# Shaping a nanobody against TsaE

A methionine projects from a helix of TsaE, the tRNA threonylcarbamoyladenosine biosynthesis protein from Cytophagales, with a tryptophan nearby and several acidic side chains around them. This surface is the site for our nanobody.

Target sequence: MILNVDHLDELDTVAHQLLAEGRQRPVWLLDGEMGAGKTTLIKALCRALGVVSTVHSPTFSIVNEYTTHEGHSVYHFDCYRLKNEAEALDIGIEEYFASGDYCFIEWPERIMSLWPAMYYQIQLSVDTDGHRIIEAEIV

Starting nanobody, numbered sequentially along the chain: EVQLVESGGGLVQPGGSLRLSCAASGFVSSLRTMGWFRQAPGQEREFVALILLSGDSTDYEDSAKGRFTISRDNAKNTVYLQMNSLKPEDTGVYFCAAARRLTRRIREFDYWGQGTQVTVSS

Structure prediction before any mutation:
């Protein structure tokens, strides 16, 4: 799937479209340069999933936990500051991936050896005119 | 568009070393993954090594681990494969490849070089 995003107010519609395709993959790998809009898209995905609360003091610094109004967990991993993959293993990241709850992963290259066999891959880029392009593929 | 040019192939005795280079040109800012693949006569191309261009994470096929090292020079848009302790089984055409996405899968590589011959024989 390829989506062109001209304005930030389109992200809620984009989030619903991505969830409709990607719902059978709980683990999402979000690739994009700093400032491409990864965190902004994750916030839109959380809104589309009905997230109502956050855990502001998470057990581990790389994972933010959210709860939906239905009581399901949603996890946001920001791997930018990981020192090594051993740190991800120490928090039990593979148990998060196996949980069946959504895991939105920024900077997935930091944990390449830990990628599950099946995931939803999202790439955010900005064209020369400043328009955002979102490319998504079921793996 | 992106062009990839390999160099550094040649003939070497078993136990020897070679350093392959892959220079990327064109729209290189779109690239997310670069890697090396090899093809022996009568065989399909097989994965050798890759490097993710964000954060320099690397992966190797099992027989290359401990013998081969992939690295990059961002200033020159160049990726290297240092190959040590070469074996006759390493003989083949080595292709540089690049992808616009983070990947470990051959079919997701968008750009390919012409290849450079590596021959390991006594």
């Amino acid at each position: 799937m390829i989506l062109n995003v001209d304005h930030l107010d389109e992200l809620d519609t984009v989030a619903h479209q991505l969830l409709a395709e990607g719902r059978q993959r709980p683990v999402w790998l979000l690739d994009g340069e700093m400032g491409a809009g990864k965190t902004t898209l994750i916030k839109a995905l959380c809104r589309a999933l009905g997230v109502v609360s956050t855990v502001h003091s998470p057990t581990f610094s790389i994972v933010n936990e959210y709860t939906t109004h239905e009581g399901h967990s949603v996890y946001h991993f920001d791997c930018y500051r990981l020192k090594n993959e051993a740190e991800a293993l120490d928090i039990g990241i593979e148990e998060y991936f196996a949980s069946g709850d959504y895991c939105f992963i920024e900077w997935p290259e930091r944990i390449m050896s830990l990628w599950p066999a099946m995931y939803y891959q999202i790439q955010l880029s900005v064209d020369t005119d400043g328009h955002r392009i979102i490319e998504a593929e079921i793996v | 568009e992106v062009q990839l040019v390999e160099s550094g192939g040649g003939l070497v005795q078993p136990g020897g070393s070679l350093r392959l280079s892959c220079a990327a040109s064109g729209f290189v800012s779109s690239l997310r993954t670069m890697g090396w693949f090899r093809q022996a006569p009568g065989q399909e191309r097989e994965f050798v090594a890759l490097i993710l261009l964000s954060g320099d994470s690397t992966d190797y096929e099992d027989s290359a681990k401990g013998r081969f090292t992939i690295s990059r020079d961002n200033a020159k848009n160049t990726v290297y494969l240092q190959m040590n302790s070469l074996k006759p089984e390493d003989t083949g055409v080595y292709f540089c490849a690049a992808a616009r996405r983070l990947t470990r899968r051959i079919r997701e590589f968008d750009y390919w070089g012409q290849g450079t011959q590596v021959t390991v024989s006594s």

The structures, and every effect on binding described here, come from computation rather than experiment. Each mutant is compared with its parent sequence, the best design up to that point. Mutations are always in the nanobody, and the residues they contact belong to the target.

## 1. Gly55→Asp

Gly55, in CDR2, has no steady contact with the target. Replacing it with aspartate is predicted to impair binding severely. The mutant cannot be placed reliably on TsaE, so there are no contacts to explain the loss, and the starting design remains the parent sequence.

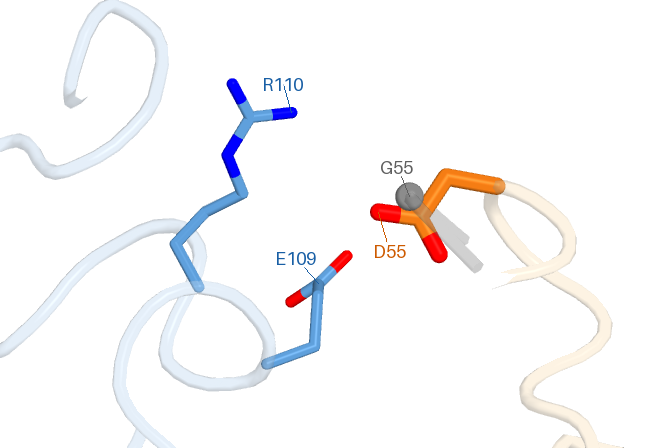
Gly55→Asp near target Glu109 and Arg110, with the old residue in gray, the new in orange and the target's in blue. Only one of the repeated predictions is pictured each time, with dashes for its possible hydrogen bonds; the text goes by what most predictions agree on, which may be fewer bonds.

## 2. Gly55→Asp, Arg104→Lys, Glu108→Asp

The same mutation now comes with two conservative changes in CDR3, where Arg104 rests against target Met112 and Glu108 lies near the like-charged Glu137. Predicted affinity is higher, and all three are carried forward.

Lys104 hydrogen-bonds to the Met112 backbone and lies against both Met112 and Trp115. Asp55 touches Glu109, Asp108 stays near Glu137, and nanobody Arg105 gains a salt bridge to that glutamate. Since Asp55 alone fares badly, the CDR3 changes probably make the difference, though their shares cannot be separated.

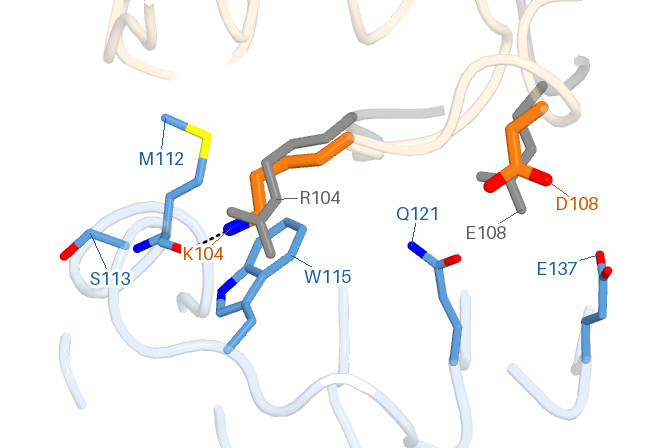
Arg104→Lys and Glu108→Asp with target Met112, Trp115 and Glu137.

## 3. Leu52→Val, Asp55→Gly, Arg101→Phe

In CDR2, Leu52 covers target Glu109 and Met112, and Asp55 touches Glu109. In CDR3, Arg101 pairs with Glu137. Together these mutations are expected to enhance affinity, giving a new parent sequence.

Phe101 lies across strand residues Gln123 and Glu135. Val52 touches only Met112 and Gly55 lets go, while nanobody Arg32 and Ser57 engage Glu109. A flat ring may suit the strands better than a flexible cation, although the CDR2 changes could also contribute.

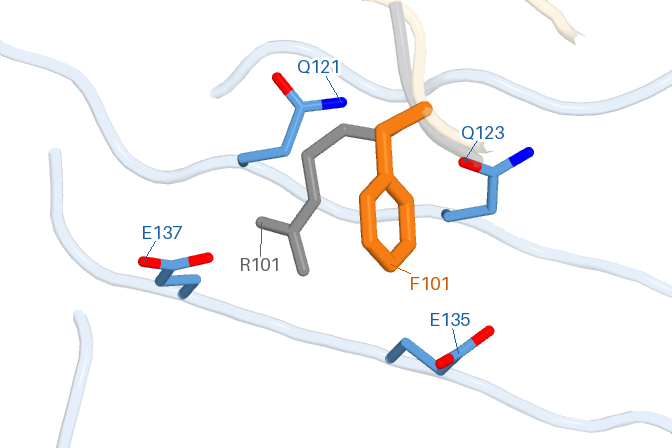
Arg101→Phe with target Gln123, Glu135 and Glu137.

## 4. Arg32→Lys, Asp59→Tyr, Leu102→Asn

Arg32 in CDR1 bridges target Asp31 and Glu109, and Asp59 in CDR2 rests on Met112 and Ser113. Leu102 in CDR3 nestles among Asp31, Glu109, Met112 and Trp115. Predicted binding is sharply reduced, and the mutant is dropped.

New polar contacts are plentiful: Lys32 pairs with Asp31 and Glu33, Tyr59 hydrogen-bonds to Glu85 and the Glu109 backbone, and Asn102 bonds to Asp31 and Glu109. But Asn102 leaves Met112 and Trp115. Hydrogen bonds, which must compete with water, may be poor compensation for that hydrophobic contact.

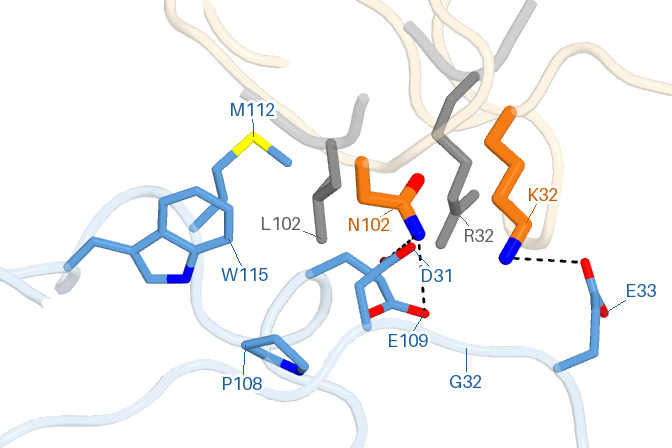
Leu102→Asn and Arg32→Lys with target Asp31, Glu33, Glu109 and Trp115.

## 5. Arg32→Leu, Leu102→Phe, Thr103→Ser

The salt-bridging Arg32 and the enclosed Leu102 change again, along with Thr103, which only grazes target Met112 and Trp115. Predicted affinity is far lower, so the parent sequence stands.

No dependable binding orientation emerges. Leucine cannot replace the charge of Arg32, and phenylalanine may be too bulky at 102, but neither idea is tested alone.

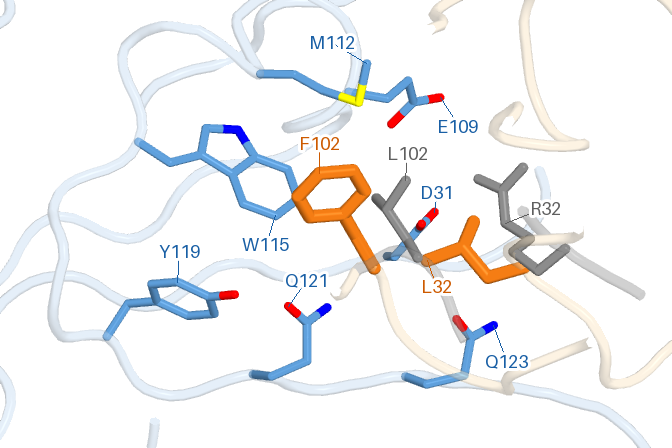
Leu102→Phe and Arg32→Leu with target Asp31, Glu109, Met112 and Trp115.

## 6. Leu50→Lys, Ser57→Tyr, Lys104→Gln

In CDR2, Leu50 touches target Met112 and Ser57 hydrogen-bonds to the Glu109 backbone, while Lys104 spans Met112 and Trp115. This combination is expected to reduce affinity greatly and is not kept.

All three new residues touch Met112, and Gln104 preserves the bond to its backbone. However, Gln104 loses Trp115, Tyr57 loses the serine's hydrogen bond, and nanobody Arg32 parts from Glu109. These losses, or the cost of placing a charge at 50 against methionine, could account for the drop.

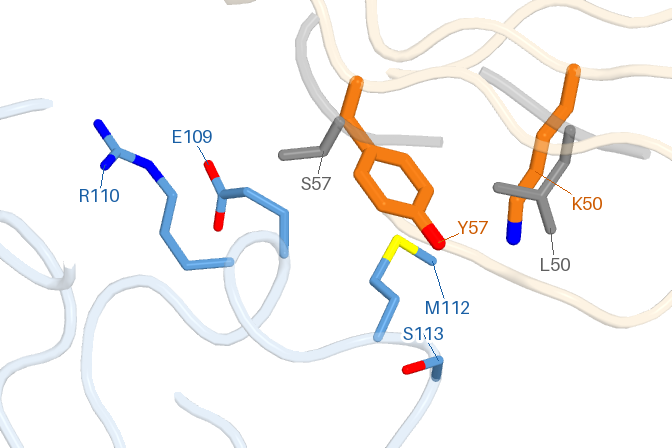
Ser57→Tyr and Leu50→Lys with target Glu109 and Met112.

## 7. Arg32→Lys, Arg105→Asp

Arg32 pairs with target Asp31 and Glu109, while Arg105 in CDR3 pairs with Glu137 and leans on Val139. Predicted binding is much reduced, and neither mutation is retained.

Lys32 reaches only Asp31, and Asp105 puts a carboxylate beside Glu137. Turning attraction into repulsion is a likely cause, perhaps compounded by the shorter reach of lysine.

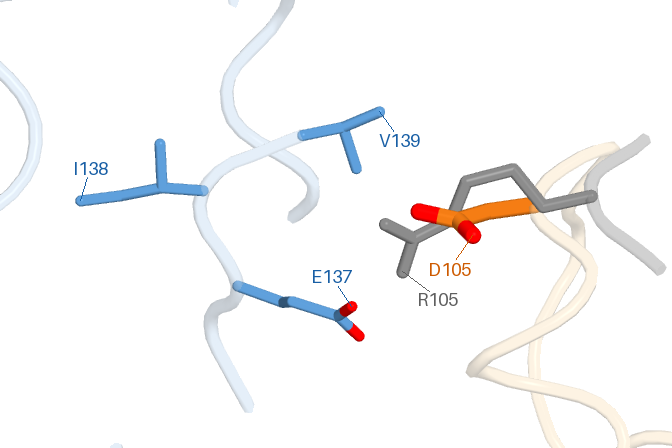
Arg105→Asp with target Glu137 and Val139.

## 8. Val52→Ala, Gly55→Asp

Val52 sits against target Met112, and Gly55 has no lasting partner. The pair of mutations is predicted to improve binding, and both enter the parent sequence.

Ala52 now touches Glu109, and Asp55 forms a salt bridge with Arg110 despite lying near that same glutamate. Nanobody Ser54 regains a hydrogen bond to Glu109, and the Arg100 backbone regains one to Gln123, although Arg32 releases Glu109. A smaller residue at 52 may let CDR2 settle where aspartate is useful, which would fit the dependence of Asp55 on its surroundings.

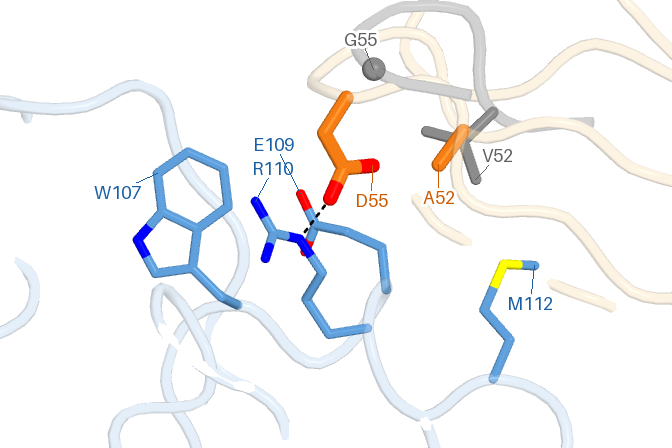
Val52→Ala and Gly55→Asp with target Glu109, Arg110 and Met112.

## 9. Arg100→Lys

Arg100 in CDR3 holds target Gln123 through its backbone and Glu135 through its side chain. With lysine, predicted binding is essentially unchanged, and arginine stays.

The backbone hydrogen bond survives while the salt bridge disappears, suggesting that this ion pair contributes little.

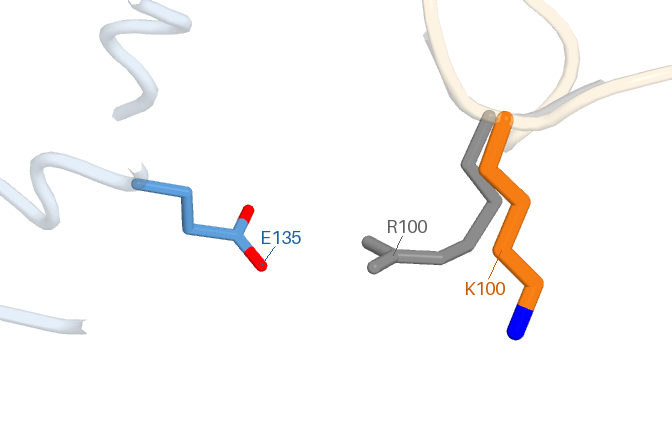
Arg100→Lys with target Glu135.

## 10. Ser29→Phe, Phe101→Arg

Ser29 in CDR1 makes no consistent contact, whereas Phe101 covers target Gln123 and Glu135. This mutant has much lower predicted affinity and is set aside.

Phe29 finds no partner either. Arg101 returns to Glu137, but nanobody Arg32, Ser54 and Asp55 lose their polar links to Asp31, Glu109 and Arg110, respectively. The ring at 101 may help seat the whole nanobody, though an indirect effect of Phe29 is possible.

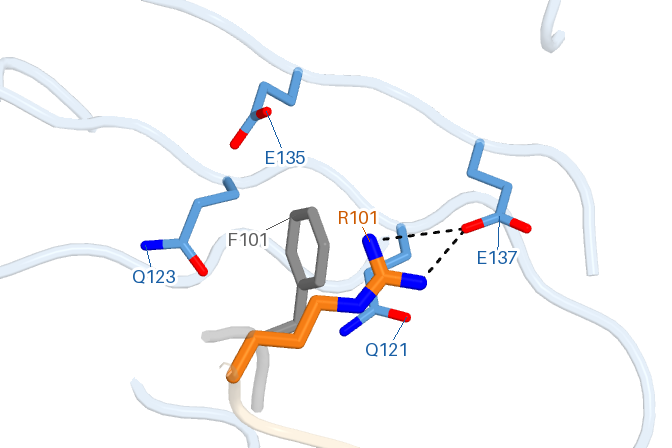
Phe101→Arg with target Gln123, Glu135 and Glu137.

## 11. Ala52→Val, Asp55→Tyr, Lys104→Glu

Ala52 touches target Glu109, Asp55 pairs with Arg110, and Lys104 holds Met112 and Trp115. Changing all three is predicted to impair binding heavily, and the parent sequence is kept.

The modelled complex is too uncertain to read. Plausibly, losing the Arg110 salt bridge and reversing a positive charge near an acidic surface both hurt.

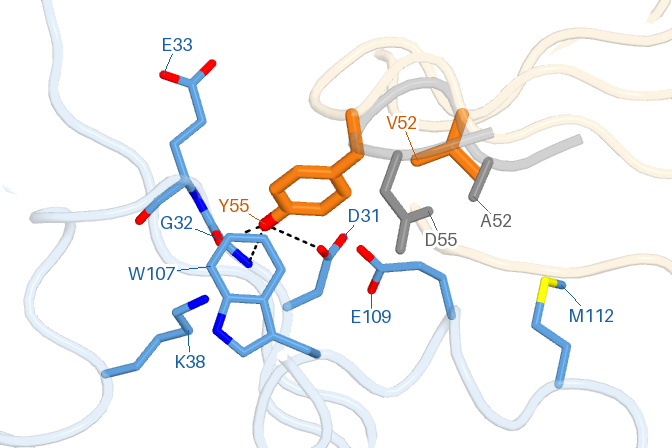
Asp55→Tyr and Ala52→Val with target Trp107, Glu109 and Met112.

## 12. Asp59→Phe

Asp59 lies against target Met112 and Ser113 without forming a salt bridge. With phenylalanine, predicted binding is improved, and the mutation is carried forward.

Phe59 touches the same residues, and as the only change it earns the credit. An aromatic ring probably complements the methionine better than a carboxylate, which is costly to strip of water.

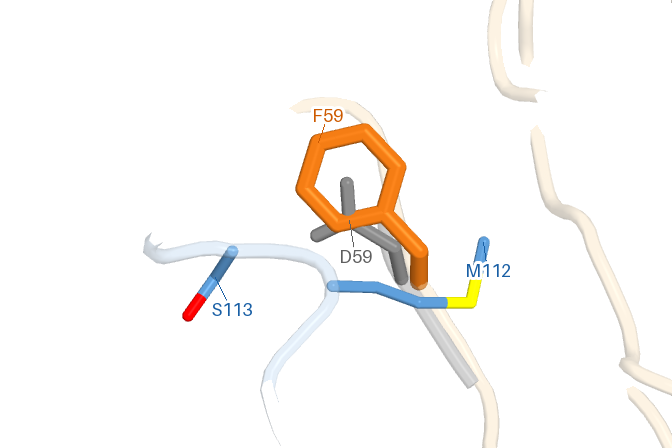
Asp59→Phe with target Met112 and Ser113.

## 13. Phe101→Arg, Thr103→Pro, Lys104→Arg

Along CDR3, Phe101 covers target Gln123 and Glu135, Thr103 brushes Trp115 and Gln121, and Lys104 engages Met112 and Trp115. Predicted affinity is far lower, and none of the mutations survives.

The mutant has no trustworthy placement. Proline may distort the loop, and both arginines undo changes that accompanied earlier gains.

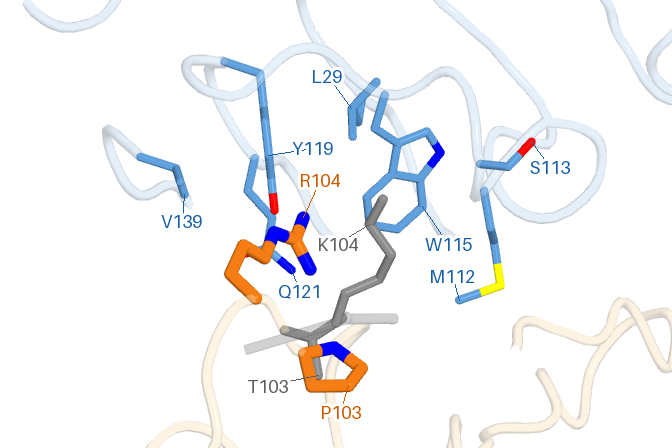
Lys104→Arg and Thr103→Pro, laid onto the parent's pose, with target Met112, Trp115 and Gln121.

## 14. Asp55→Tyr, Ser57→Thr, Asp108→Ile

Asp55 pairs with target Arg110, Ser57 bonds to the Glu109 backbone, and Asp108 sits near Glu137. These mutations are expected to reduce affinity sharply and are discarded.

Tyr55 trades the salt bridge for contact with Trp107, Thr57 bonds to Glu109 but no longer to its backbone, and Ile108 hardly reaches Glu137. Nanobody Ser54 and Arg105 also lose their bonds to Glu109 and Glu137. Any relief of charge repulsion seems outweighed by these losses.

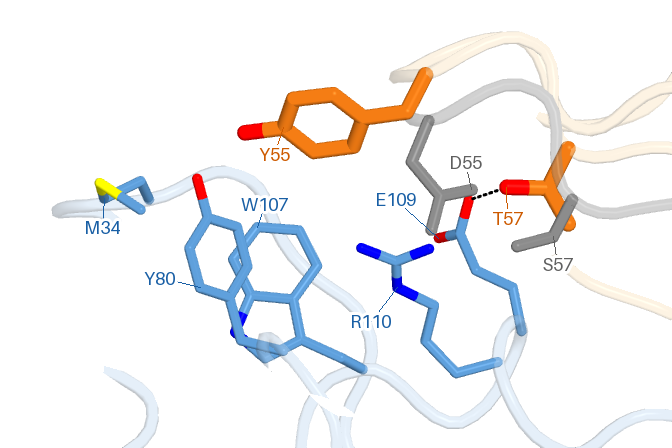
Asp55→Tyr and Ser57→Thr with target Trp107, Glu109 and Arg110.

## 15. Leu102→Phe, Arg105→Asp, Arg107→Pro

Leu102 fits among target Asp31, Pro108, Glu109 and Trp115, with its backbone bonded to Asp31 and Gln121. Arg105 pairs with Glu137, which Arg107, also in CDR3, only skims. Predicted binding is greatly reduced, leaving the parent sequence in place.

No convincing complex is obtained. Crowding at 102, repulsion at 105 and a backbone constrained by proline are all possible causes.

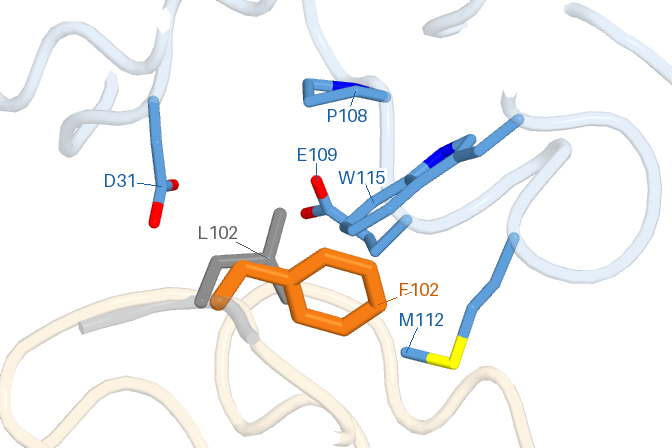
Leu102→Phe with target Asp31, Pro108, Glu109 and Trp115.

## What this surface wants from a binder

The best design is mutant 12: EVQLVESGGGLVQPGGSLRLSCAASGFVSSLRTMGWFRQAPGQEREFVALIALSDDSTFYEDSAKGRFTISRDNAKNTVYLQMNSLKPEDTGVYFCAAARFLTKRIRDFDYWGQGTQVTVSS

It carries Leu52→Ala, Gly55→Asp, Asp59→Phe, Arg101→Phe, Arg104→Lys and Glu108→Asp. Its interface is confidently modelled, and its predicted affinity is far higher than that of the starting nanobody.

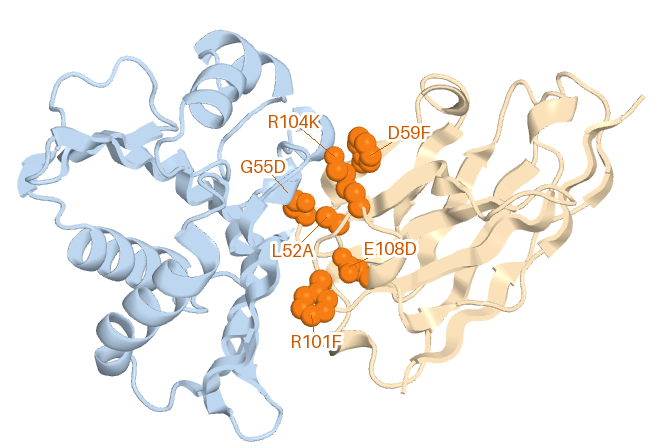
The final complex, with TsaE in pale blue, the nanobody in pale orange and the mutated side chains as orange spheres.

Although the site is acidic, the predictions favor well-fitted nonpolar contacts: Phe59 on target Met112, Phe101 across Gln123 and Glu135, and Leu102 beside Trp115. Lys104 adds contact with Met112 and Trp115 and a hydrogen bond to the target backbone. Of these preferences, only Phe59 is isolated by a single mutation.

Around them, the predictions favor selectively placed charge, with nanobody Arg32 facing target Asp31, Arg105 facing Glu137, and Asp55, accompanied by a small Ala52, facing Arg110. Serines at 54 and 57 supply hydrogen bonds to Glu109, and position 100 accepts arginine or lysine.

They disfavor asparagine or phenylalanine at 102, acids at 104 or 105, tyrosine at 55 or 57, replacement of Arg32, and proline at 103 or 107, though each warning rests on mutants with several changes.